Reshaping a nanobody loop against a Solimonas HPF/RaiA protein

The target is an HPF/RaiA family ribosome-associated protein from Solimonas, or possibly one domain of it: MLQPLQMTFRNLEPSPALETRIRKFAERIDRFYGAIVGCRVVVDRQNGGASPQGLYRASVDLRLPGASIASTRSRGGQHAHEDPYVAVRNAFDAITRLLESHARRQRRPASRRIAAA

The starting binder is a 126-residue nanobody: QVQLQESGGGLVAAGGSLRLSCAASGNSISGDSMGWYRQAPGKERELVASITTRGTTNYADSVKGRFTISRDNAKNTVYLAMASLKPEDTAVYYCAALRGYTVSGFLPDERWIDYWGQGTQVTVSS

Predicted structure:
Amino acid sequence: MLQPLQMTFRNLEPSPALETRIRKFAERIDRFYGAIVGCRVVVDRQNGGASPQGLYRASVDLRLPGASIASTRSRGGQHAHEDPYVAVRNAFDAITRLLESHARRQRRPASRRIAAA
Amino acid sequence: QVQLQESGGGLVAAGGSLRLSCAASGNSISGDSMGWYRQAPGKERELVASITTRGTTNYADSVKGRFTISRDNAKNTVYLAMASLKPEDTAVYYCAALRGYTVSGFLPDERWIDYWGQGTQVTVSS
């Protein structure tokens, strides 16, 4: 990536293990897609009424040449979970699918894009 | 939720000193990473200094050794002490916040800042 990975943690004390897990996910995406300009990961703990530990939401935002994508654009990317590792995995799964869809659209001829509309 | 207001700017002779303050209201900044950016006329806004929730600081090369960022969480305030000021330090200075603990600090790119202040003018005369 051209810019360093930004990790931000809200309403929780991050562990080194969680930071390491996030770094590994980001490195894997960077290896596969080569054109990532920057990546921001946010992990937010919210007090859930039904969960005394609270719920965790994670989001991944990618900057690409000429575009931006966010895990929260997908319905699955808005999941809260009691386990922060699951929330992080779900956000990276969502952004990976969006990134794959973006990469496929960049390979299609312009006439196919017009026909699809 | 957080409102940031800078103060302490003004006109100062080269070689002089100023101390900028950034007062936060609406919520505590003790859990936020804070920074100072500056923008000279016709130039892009650039990172000057940052400080994490744990007190780790970072400085642009152009200000290292002359500027010091600090925070006082009890007063909900961030400071930029500026010494040995030069005419090229002339700019509008902006306080910035990222909600939460930010591991890698502030990026040069201003795009991922959660809150901005309104800015305070610093003018250094030769």

Numbering runs sequentially along each chain, without an antibody numbering scheme. Every structure and binding verdict here is computed, not measured.

The site centres on the target's strand from Q6 to R10, its flanking loops, and neighbouring strands carrying R40 and R63. The nanobody meets it mainly through CDR3. Binder Y101 and V103 make backbone hydrogen bonds with target F9 and M7, while W112 lies over target G38, C39, R40 and R63. Binder D109 forms a salt bridge with target R63, and D114 with R10 and R40. From CDR2, R54 pairs with target E13.

Each step makes substitutions in the binder and compares the variant with the best design so far.

Is G100Q predicted to be a stronger binder, a weaker one, or no different? Result: weaker. G100, in CDR3, only grazes target T8, F9 and R10, yet with glutamine there the complex cannot be placed reliably. The loop may need glycine's small size or its unusual backbone freedom.

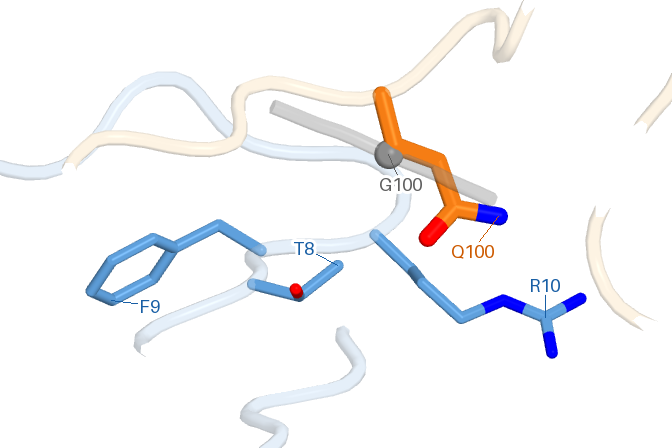
G100Q beside target T8, F9 and R10, with the old side chain in gray, the new one in orange and the target's residues in blue. In every panel, a dashed line is a polar contact in that particular model; the text goes by what most predictions agree on, which may be fewer bonds.

What do S104L and L107T together do to the modelled interaction? Result: nothing notable, so neither is kept. Leucine at 104 gives up serine's hydrogen bond to the backbone of target L5 and only brushes L5, Q6 and M7. Position 107 stays marginal, skimming target Q6. The serine's bond may be worth little, though the paired change could mask its loss.

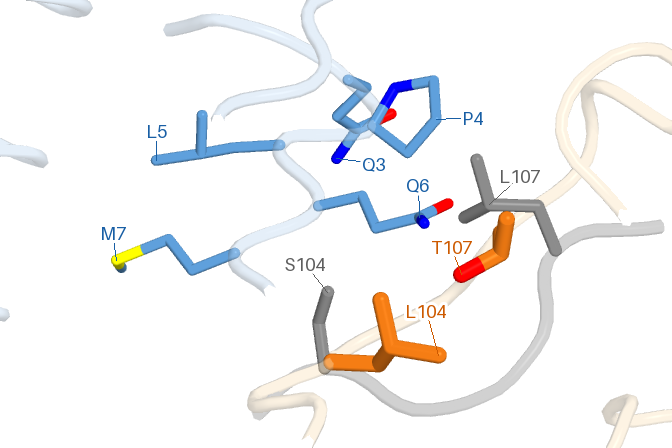
S104L and L107T beside target Q3, P4, L5, Q6 and M7.

Is predicted binding enhanced by S104G? Result: yes, and this becomes the best design so far. The hydrogen bond to target L5 disappears again, and glycine makes no lasting contact of its own. Contacts therefore don't explain the gain; perhaps a more flexible backbone lets CDR3 settle against the strand.

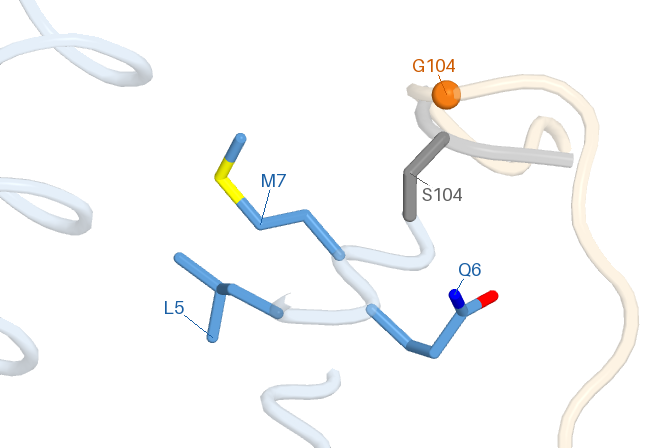
S104G near target L5, Q6 and M7.

Is binding expected to be better after L98F, or not? Result: it is worse. L98, at the base of CDR3, has only a glancing contact with target R40. Phenylalanine presses against target T8 and R10, and the binder shifts. Its W112 gains contacts with target R10 and V42, but its R99 no longer rests against R10. The ring probably wins its contacts by displacing a better arrangement.

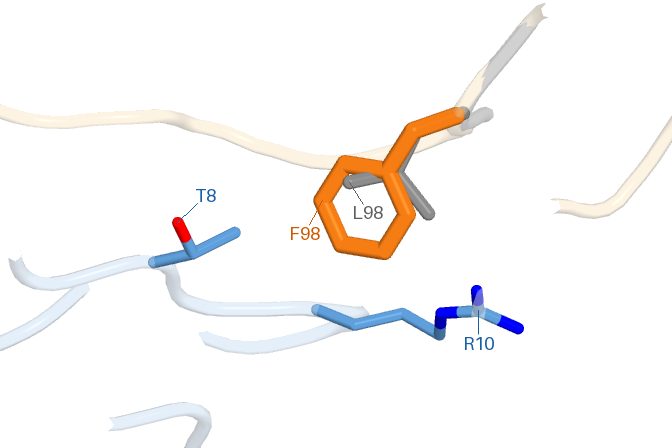
L98F with target T8 and R10, the old binder laid onto the new pose.

Would T102M with L107W make a stronger or a weaker candidate? Result: far weaker, by prediction. T102 hydrogen-bonds to target T8, and L107 sits lightly by target Q6. With both enlarged, no dependable pose emerges. Crowding is plausible, but the blame cannot be assigned to either substitution.

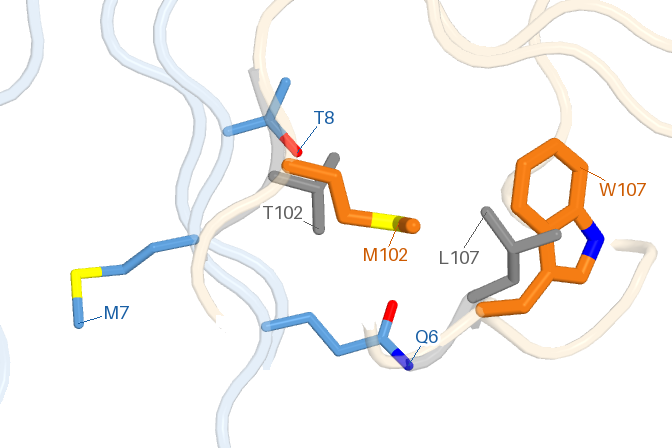
T102M and L107W beside target Q6, M7 and T8.

Does T102L with V103Y come out stronger, weaker or unchanged? Result: much weaker in the prediction. Leucine at 102 touches target Q6 but cannot make threonine's hydrogen bond to T8. Tyrosine at 103 keeps valine's contacts with target M7 and F9, reaches P14 and hydrogen-bonds to E19. Meanwhile, binder R111 stops leaning on target R63. The new contacts do not rescue the pair, perhaps because the strand pairing suits compact, beta-branched side chains.

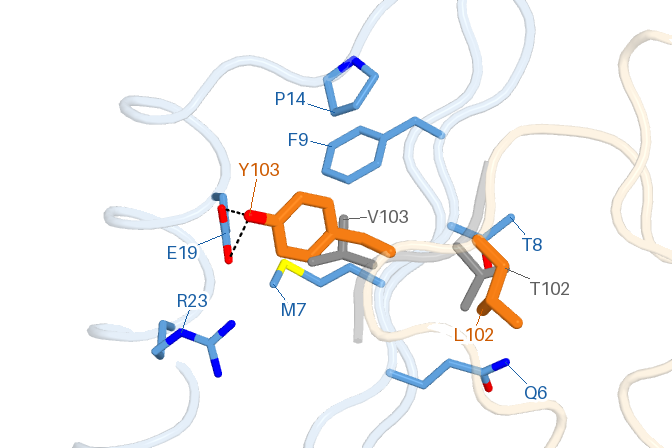
T102L and V103Y with target Q6, M7, T8, F9, P14, E19 and R23.

What does G100S do to the computed interaction? Result: it loosens it greatly. Glycine's light touch on target T8 to R10 gives way to an uncertain pose. Serine is small, so this suggests that even a minimal side chain is too much here.

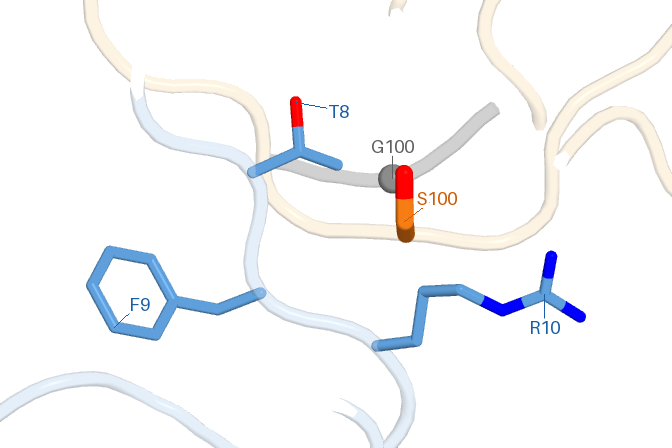
G100S beside target T8, F9 and R10.

Does G100K enhance predicted binding? Result: no, it is sharply diminished. Again the binder has no reliable placement. Lysine brings a positive charge near target R10, but neutral replacements also fare badly, so losing glycine is the likelier common cause.

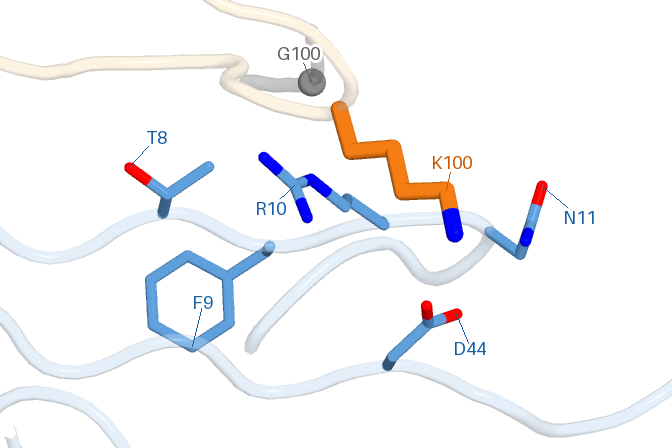
G100K laid onto the earlier design's pose, with target T8, F9, R10, N11 and D44.

Is modelled binding better after R54G and L107N? Result: not better, just about the same, and both are left behind. Glycine removes the CDR2 salt bridge to target E13, while asparagine only brushes target Q3, P4 and Q6. That bridge seems dispensable, unless the asparagine is compensating.

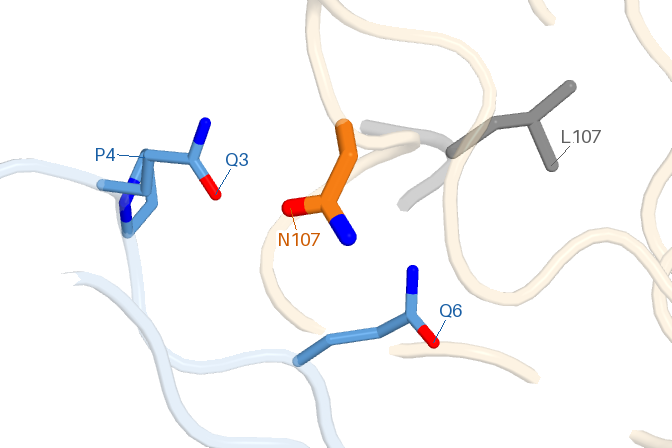
L107N beside target Q3, P4 and Q6.

Would L107R be a stronger or a weaker candidate? Result: weaker, the prediction suggests. Where leucine skims target Q6, arginine lies against Q3 and hydrogen-bonds to it. The added contact doesn't explain the decline. Holding a long, flexible side chain against a loop near the target's N-terminus may cost more than it returns.

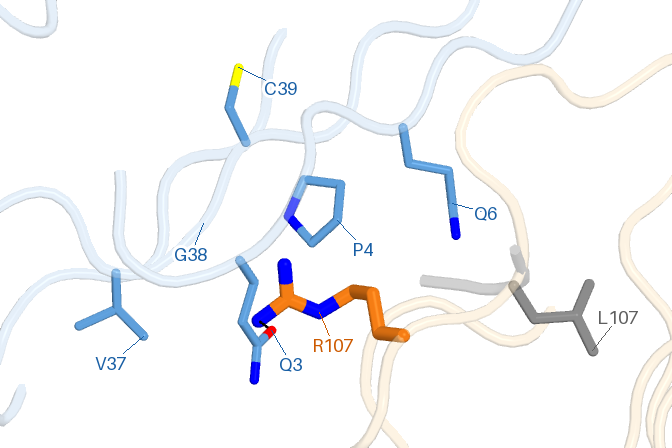
L107R with target Q3, P4, Q6, V37, G38 and C39, the old binder laid onto the new pose.

Is G100N computed to be stronger, weaker or the same? Result: far weaker. Asparagine can often adopt the backbone angles that glycine favors, yet it too leaves the pose unresolved. Lack of room beside target T8 to R10 may matter as well as backbone shape.

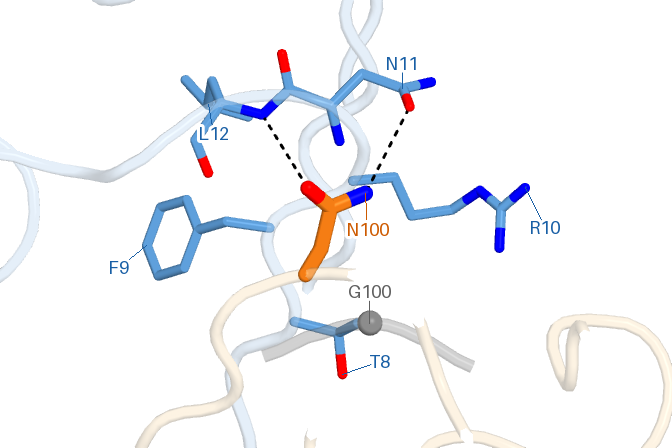
G100N beside target T8, F9, R10, N11 and L12.

What does R99K do to the predicted interaction? Result: it loosens it. Binder R99 lies against target R10 despite their like charges. Lysine keeps the backbone hydrogen bond to R10 but loses that close fit. Binder L107 gains contact with target Q6, while R111 and W112 lose theirs with target R63 and C39, respectively. Arginine's flat guanidinium group can stack against another arginine, which may be why charge alone is no substitute.

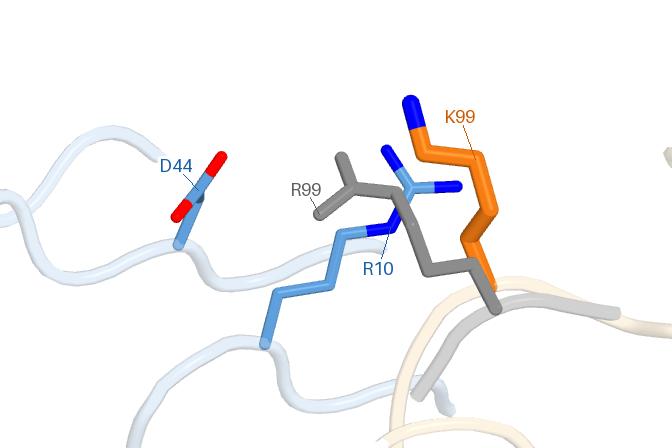
R99K with target R10 and D44.

Is binding expected to be enhanced by Y101E? Result: no, diminished. The backbone hydrogen bond to target F9 survives, but the ring's contact with P14 goes. Binder T102 also loses its bond to target T8, although P108 now meets target Q6. Glutamate is probably a poor replacement for an aromatic face against proline.

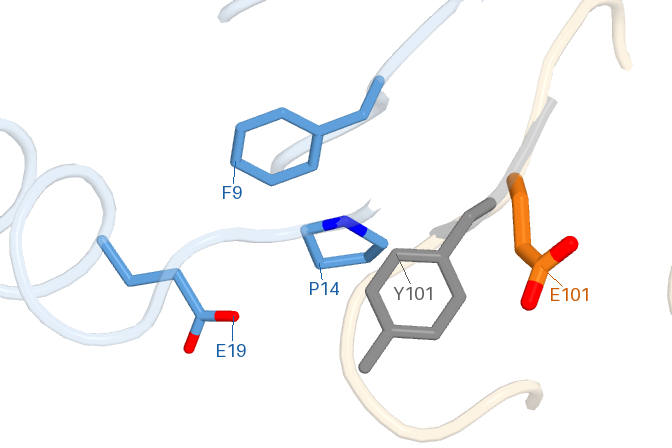
Y101E with target F9, P14 and E19.

Is predicted binding better after L98N, or not? Result: better, and N98 joins G104 in the best design so far. Like leucine, asparagine only grazes target R40, and it now brushes Q6 too. Binder W112 gains contact with that same Q6. Given the result with phenylalanine, a compact polar residue may suit these polar surroundings and leave the tryptophan room to settle.

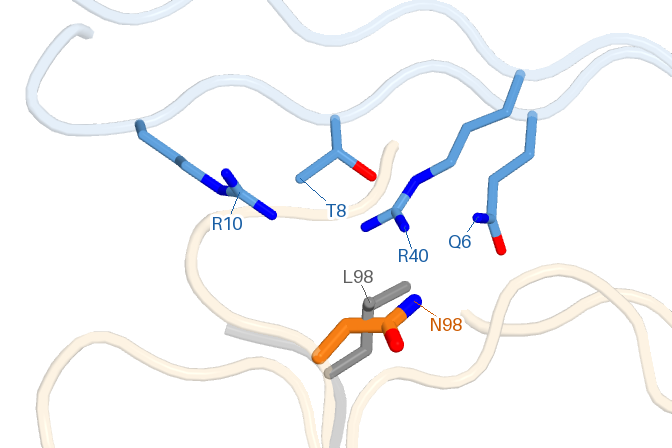
L98N with target Q6, T8, R10 and R40.

Would T102V with L107V be a stronger or a weaker candidate? Result: stronger, as modelled, and both are carried forward. V102 keeps threonine's branched shape, trading the hydrogen bond to target T8 for close contact with T8 while staying against Q6. V107 nestles against target P4 and Q6, which leucine only skimmed, and makes a backbone hydrogen bond to Q6. Binder P108 and R54 also gain contact with target P4 and P14, respectively. Short branched side chains seem to fit well, though the credit belongs to the pair.

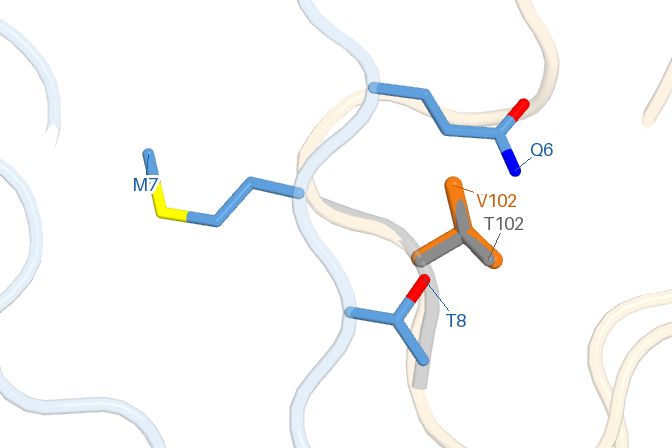
T102V with target Q6, M7 and T8.

Is V102E predicted to be stronger, weaker or no different? Result: weaker, so valine stays. In place of valine's nonpolar fit, glutamate hydrogen-bonds to target Q6 and T8 and forms a salt bridge with R40. Binder W112 gains a backbone bond to target Q6. However, binder D109 loses its salt bridge to target R63, and R54 leaves target P14. Those losses, plus the cost of stripping water from a charge, may outweigh the new bonds.

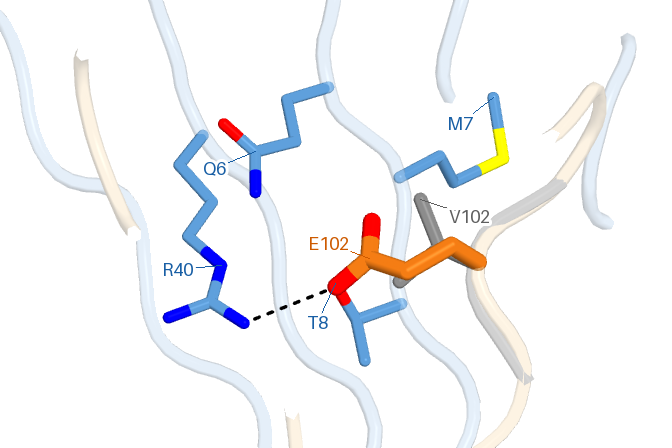
V102E with target Q6, M7, T8 and R40.

The best design overall carries L98N, T102V, S104G and L107V. It has a confidently modelled interface and is predicted to bind far better than the starting nanobody.

Its sequence is: QVQLQESGGGLVAAGGSLRLSCAASGNSISGDSMGWYRQAPGKERELVASITTRGTTNYADSVKGRFTISRDNAKNTVYLAMASLKPEDTAVYYCAANRGYVVGGFVPDERWIDYWGQGTQVTVSS

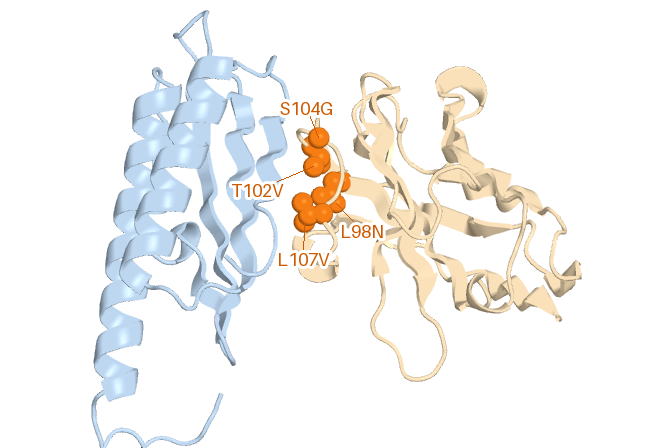
The final complex, with the target in pale blue, the binder in pale orange and the side chains that differ from the start as orange spheres.

For this target, the predictions favor a CDR3 that pairs its backbone with the exposed strand, through binder Y101 and V103 against target F9 and M7. They favor glycine at 100 and 104, an aromatic ring at 101 against target P14, and a compact polar residue at 98. Arginine suits 99, where it lies along target R10 and, in the final model, forms a salt bridge with D44. Valines at 102 and 107, favored as a pair, cover target P4, Q6 and T8.

Binder W112 spreads over the neighbouring strands, while D109 and D114 answer target R63, R10 and R40. These three were never varied, so their importance is inferred from contacts alone.

The predictions disfavor replacing G100, adding bulk at 98, placing glutamate at 101 or 102, and putting arginine at 107. Enlarging 102 together with 103 or 107 also fares badly. In these models, extra contacts are often a poor bargain when the rest of the loop loses its fit.